# Antibody edits at the surface of an ADF-H domain

The antibody Fv described here covers a helix, the loop leading into it and part of the N-terminal loop of an ADF-H domain-containing protein from Eurotiomycetidae. All structures and changes in binding are computed predictions, not laboratory measurements.

Target: MLTPSSTRLIPGYTHSPPETKEQLRKFRLTTSRAKDAQARIYIIDAKNQEIRAQDDEVYTNMEDLADDLPESSPRFILLSHPLTLGDGRVSVPYVMLYYMPVNCNPSQRMMYAGAVELMRNTAEVNRVIEVHEDEDIISIKSQLGGTD

Starting design: VH: DVQLQESGPSLVKPSQTLSLTCSVTGDSSGIKIWSWIRKFPGNRLEYMGYVELGGYLNYNPSLKSRISITRDTSKNQYYLDLNSVTTEDTATYYCANLLFGYWGQGTLVTVSA VL: DIVLTQSPATLSVTPGNSVSLSCRASQSVSNYLHWYQQKSHESPRLLIKAASTLVSGIPSRFSGSGSGTDFTLSINSVETEDFGMYFCQQDNSQLITFGGGTKLEIK

Numbering is sequential along each chain. Initially, heavy-chain I33, Y50, L98 and L99 surround target M110, and heavy-chain E52 forms a salt bridge with target R109. Light-chain CDR-L3 lies along target residues 104–107.

## 1. Heavy-chain G30M and L99N

The modelled interface improves, and this variant becomes the working design. In CDR-H3, N99 keeps leucine's contact with target M110 but not M111, while position 30 in CDR-H1 still only grazes the helix. Heavy-chain I33 and F100 gain packing on target R109 and G114, respectively. This repacking may explain the benefit, though neither edit is tested alone.

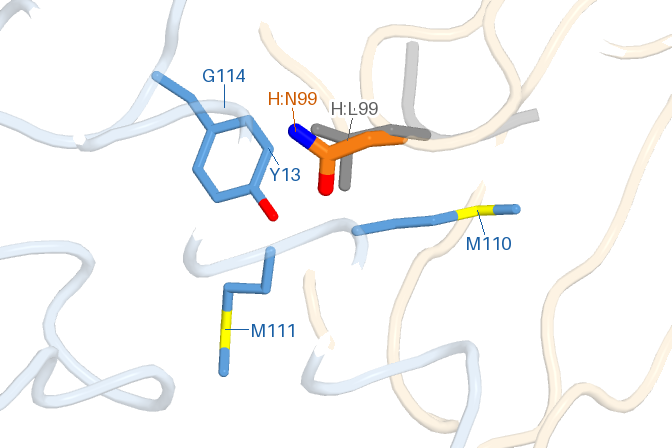
Heavy-chain L99N with target Y13, M110, M111 and G114, showing the old side chain in gray, the new in orange and the target's residues in blue. Only one of the repeated predictions is pictured each time, with dashes for its possible hydrogen bonds; some don't hold up in repeat predictions, and the text doesn't count them.

## 2. Light-chain K49Q

This framework edit leaves the modelled interface about level and is not kept. Glutamine rests against target L9, where lysine has no stable contact. The shifted pose adds light-chain contacts with target R8 and P11 but separates heavy-chain L98 from target M110, so gains and losses may cancel.

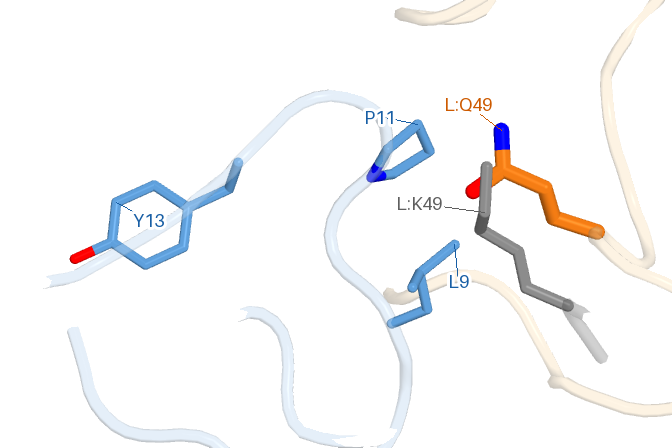
Light-chain K49Q with target L9, P11 and Y13.

## 3. Heavy-chain Y50I and Y56D, light-chain S93F

The modelled interface deteriorates. The pose shifts, and the packing of the two CDR-H2 tyrosines on target M110 and R109 disappears. Heavy-chain D56 also sits near the like-charged target E130, while light-chain position 93 remains marginal. Lost aromatic packing and repulsion are both plausible causes.

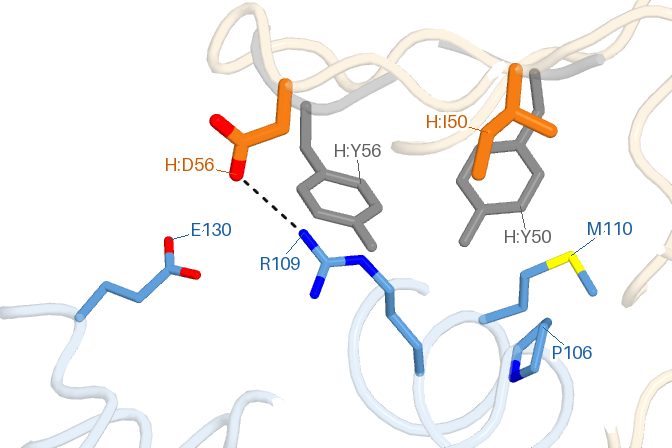
Heavy-chain Y50I and Y56D with target P106, R109, M110 and E130.

## 4. Heavy-chain M30A, light-chain D91S

A large deterioration of the modelled interface follows. Yet light-chain S91 in CDR-L3 preserves aspartate's hydrogen bonds and packing with target S107, and heavy-chain A30 skims the helix much as methionine does. The contacts do not explain the loss.

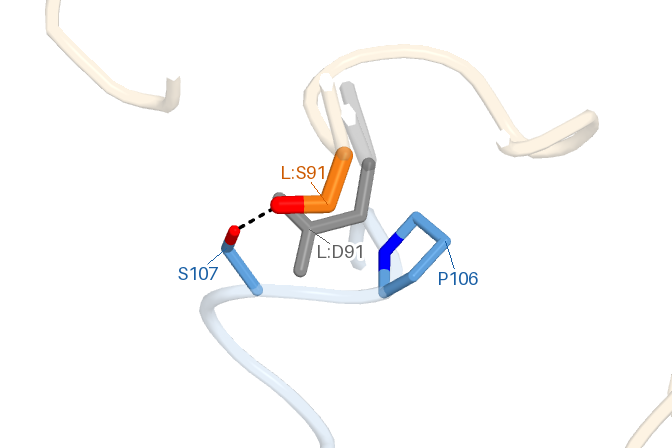
Light-chain D91S with target P106 and S107.

## 5. Heavy-chain Y50P, light-chain S93G

The modelled interface deteriorates sharply, leaving no reliable pose. In the working design, heavy-chain Y50 lies against target M110 and light-chain S93 brushes target P106. Proline removes the aromatic ring and may distort the backbone, while glycine may loosen CDR-L3.

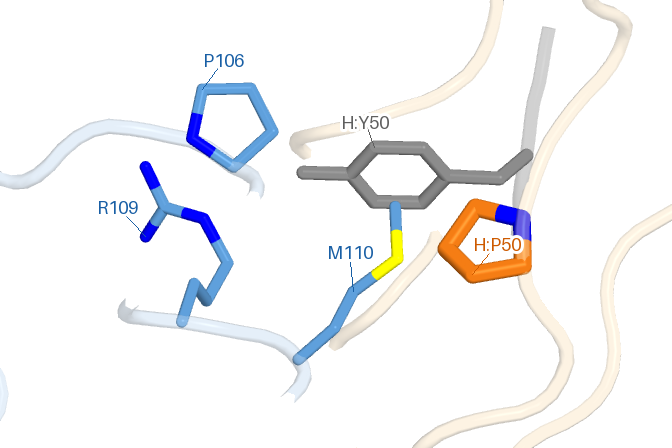
Heavy-chain Y50P with target P106, R109 and M110.

## 6. Heavy-chain Y50F

Here the modelled interface improves, and the edit is carried forward. Phenylalanine retains the contact with target M110 and also meets R109. Together with the isoleucine and proline variants, this suggests that the site suits an aromatic ring, preferably without a polar hydroxyl.

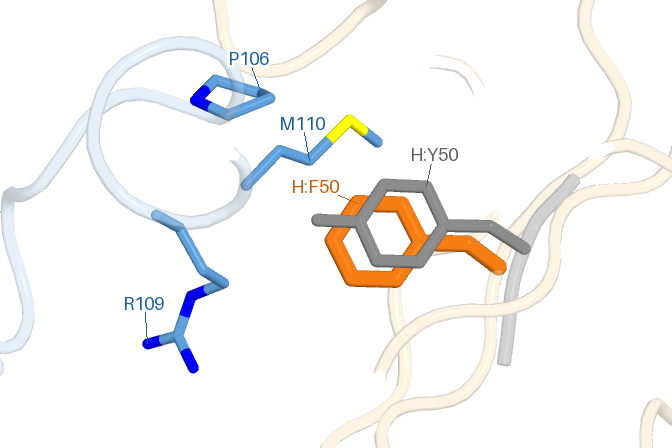
Heavy-chain Y50F with target P106, R109 and M110.

## 7. Heavy-chain S35D, light-chain Y32H

With this pair the modelled interface deteriorates greatly, and the antibody cannot be placed with confidence. Beforehand, light-chain Y32 in CDR-L1 covers target S107 and Q108, and heavy-chain S35 just reaches target M110. Either the smaller ring or a charge beside the nonpolar methionine could be responsible.

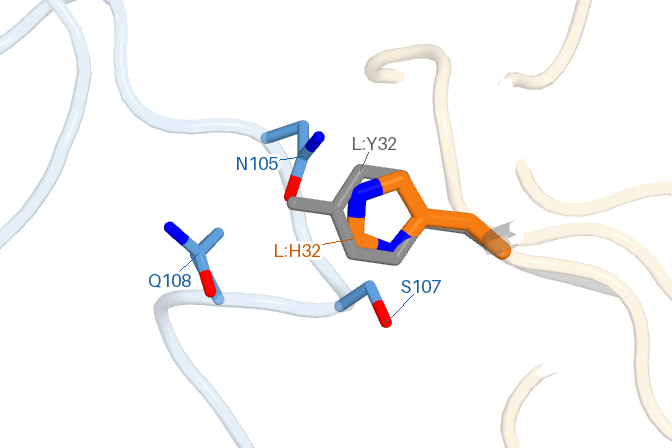
Light-chain Y32H, overlaid on the earlier design's pose, with target N105, S107 and Q108.

## 8. Heavy-chain F100L and Y102H, light-chain Y32D

The modelled interface deteriorates markedly. Replacing the CDR-H3 rings removes their packing on target Y13, G114 and P11. Light-chain D32 hydrogen-bonds to target S107 but gives up Q108, and light-chain D91 and N92 lose hydrogen bonds to target S107 and N105. The cost may be spread over both chains.

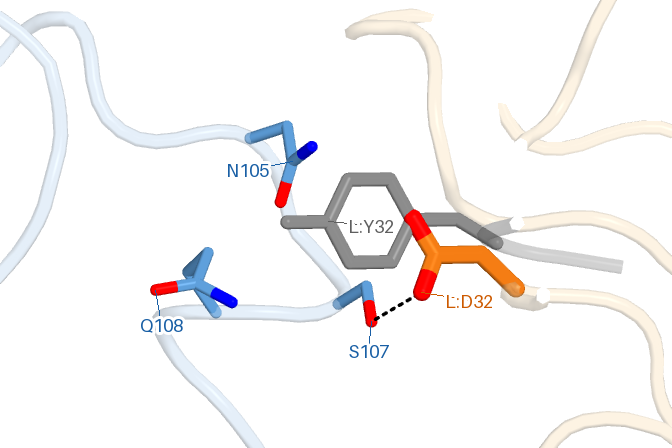
Light-chain Y32D with target N105, S107 and Q108.

## 9. Heavy-chain K32S

The modelled interface is essentially unchanged, so the working design stands. The CDR-H1 lysine leans on target A113, which the shorter serine scarcely reaches. That packing appears dispensable.

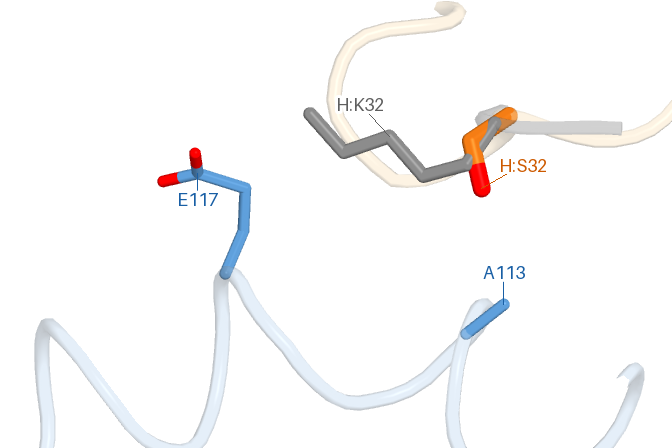
Heavy-chain K32S with target A113 and E117.

## 10. Heavy-chain K32S and F100G, light-chain T53P

This combination improves the modelled interface, and all three edits enter the working design. In a shifted pose, heavy-chain S32 trades lysine's packing for a hydrogen bond to the backbone of target A113. Heavy-chain G100 gives up the ring's contacts with target Y13 and G114, while its neighbour N99 gains a backbone hydrogen bond with target G12. Light-chain position 53 in CDR-L2 moves from target Q49 to L9, and light-chain L46 and K49 settle against target P11 and L9.

Removing the ring may let the target's N-terminal loop lie closer, and proline may stiffen CDR-L2. K32S alone is neutral, and no single edit can be credited.

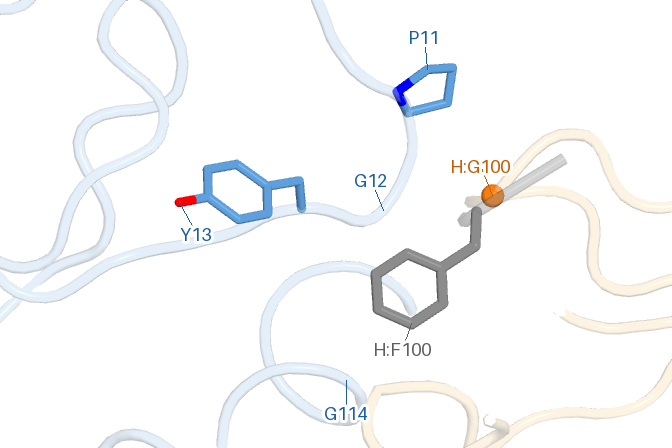
Heavy-chain F100G with target P11, G12, Y13 and G114.

## 11. Heavy-chain L98P, light-chain L54M

The modelled interface deteriorates severely. Heavy-chain P98 loses most of leucine's contact with target M110. As the pose shifts, light-chain position 54 loses its backbone hydrogen bonds with target T7 and L9 and its packing on R8. Heavy-chain N99 also releases target G12, suggesting that the hold on both helix and loop suffers.

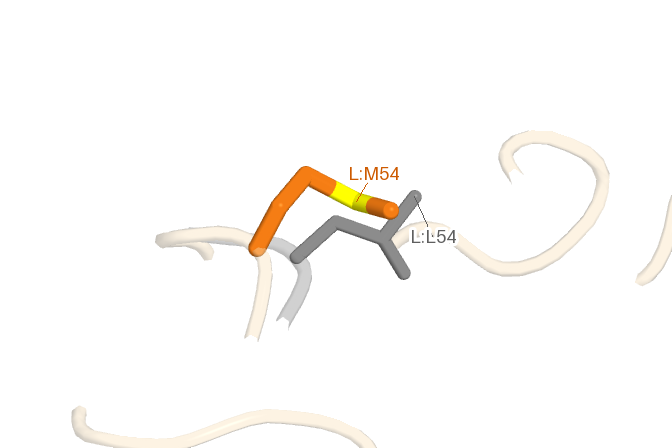
Light-chain L54M, with the old binder overlaid on the new pose and no target residue close enough to draw.

## 12. Heavy-chain G100W, light-chain Y32H and Q94T

These edits bring a steep deterioration of the modelled interface, and no dependable pose emerges. Tryptophan may crowd target P11 and G12, which glycine only skirts. The light-chain edits replace the tyrosine covering target S107 and Q108 and the glutamine bonded to the backbone of target C104. Their separate effects are unknown.

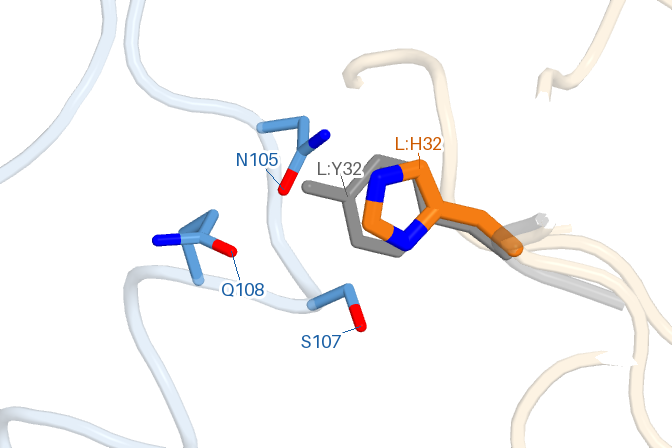
Light-chain Y32H, placed on the earlier design's pose, with target N105, S107 and Q108.

## 13. Light-chain L54H and D91Y

The modelled interface deteriorates greatly, and the antibody adopts a different pose. Light-chain position 91 leaves target S107 for E117 and R120, while position 54 loses target T7, R8 and L9. Tyrosine may be too bulky for the start of the helix, although histidine could also contribute.

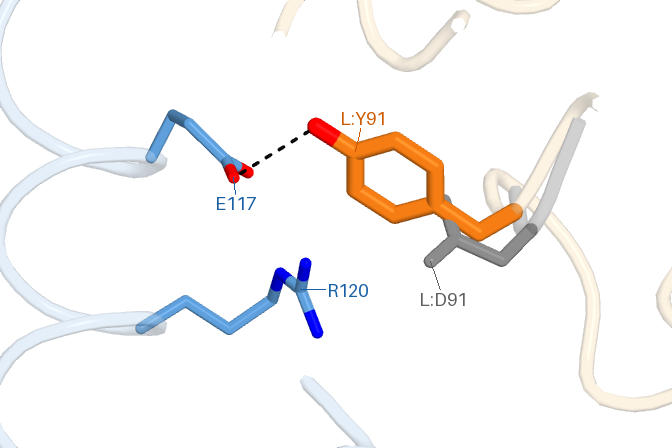
Light-chain D91Y with target E117 and R120, the old binder overlaid on the new pose.

## 14. Light-chain S93R

This edit alone makes the modelled interface deteriorate sharply. Serine only brushes target P106, and arginine finds no lasting partner. Light-chain Q94 loses its bond to target C104, and light-chain P53 leaves target L9. A long, charged side chain may disturb how CDR-L3 sits.

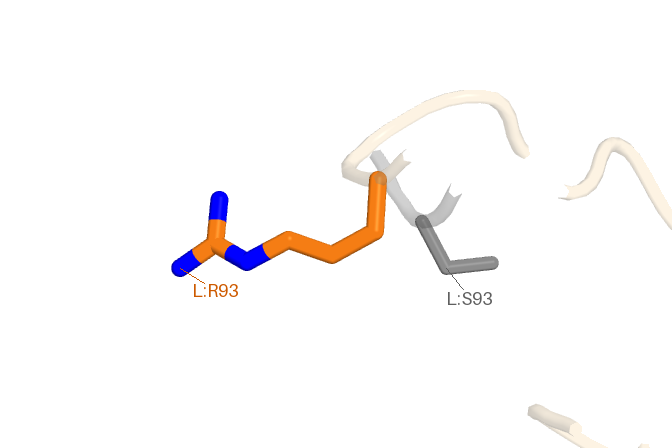
Light-chain S93R, with the old binder overlaid on the new pose and no target residue within drawing range.

## 15. Heavy-chain G101H

The modelled interface deteriorates by a wide margin. Glycine lightly touches target P11, whereas histidine makes no stable contact. Heavy-chain N99 and F50 lose target G12 and M110, respectively, and light-chain L46 loses target P11. CDR-H3 probably needs glycine's small size or backbone freedom here.

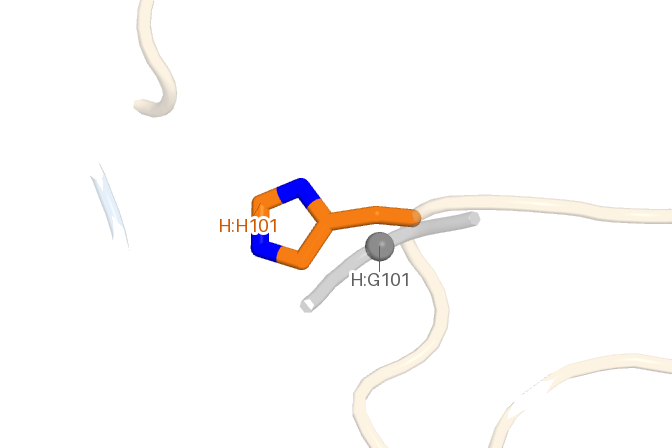
Heavy-chain G101H, with no target residue near enough to show.

## The final design and what the target favours

Variant 10 is the best overall, with a confidently predicted interface greatly improved over the start. It carries heavy-chain G30M, K32S, Y50F, L99N and F100G, and light-chain T53P.

Final design: VH: DVQLQESGPSLVKPSQTLSLTCSVTGDSSMISIWSWIRKFPGNRLEYMGFVELGGYLNYNPSLKSRISITRDTSKNQYYLDLNSVTTEDTATYYCANLNGGYWGQGTLVTVSA VL: DIVLTQSPATLSVTPGNSVSLSCRASQSVSNYLHWYQQKSHESPRLLIKAASPLVSGIPSRFSGSGSGTDFTLSINSVETEDFGMYFCQQDNSQLITFGGGTKLEIK

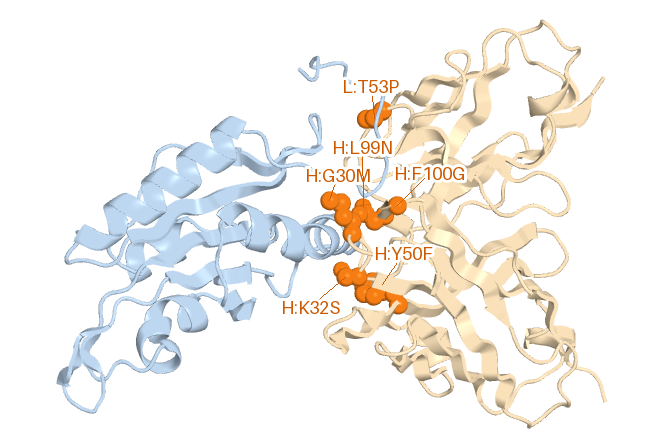
The final complex, with the target pale blue, the binder pale orange and side chains that differ from the start as orange spheres.

On the helix, the predictions favour nonpolar packing around target M110 from heavy-chain I33, F50 and L98, with Y50F the only edit shown to help by itself. Target R109 is met by the acidic heavy-chain E52 and the aromatic Y56. Around target residues 104–108, the favoured arrangement keeps light-chain Y32 and I96 for packing, D91, N92 and Q94 for hydrogen bonds, and the small S93.

Along the target's N-terminal loop, the predictions favour backbone hydrogen bonds from light-chain L54 and S56 and heavy-chain N99, with glycines at heavy-chain 100 and 101. Light-chain L46, K49 and P53 cover target P11 and L9.

The models argue against histidine at heavy-chain 101 and arginine at light-chain 93. Less directly, through combined edits, they discourage prolines or added acids near target R109 and M110, and replacement of light-chain Y32, L54 or D91.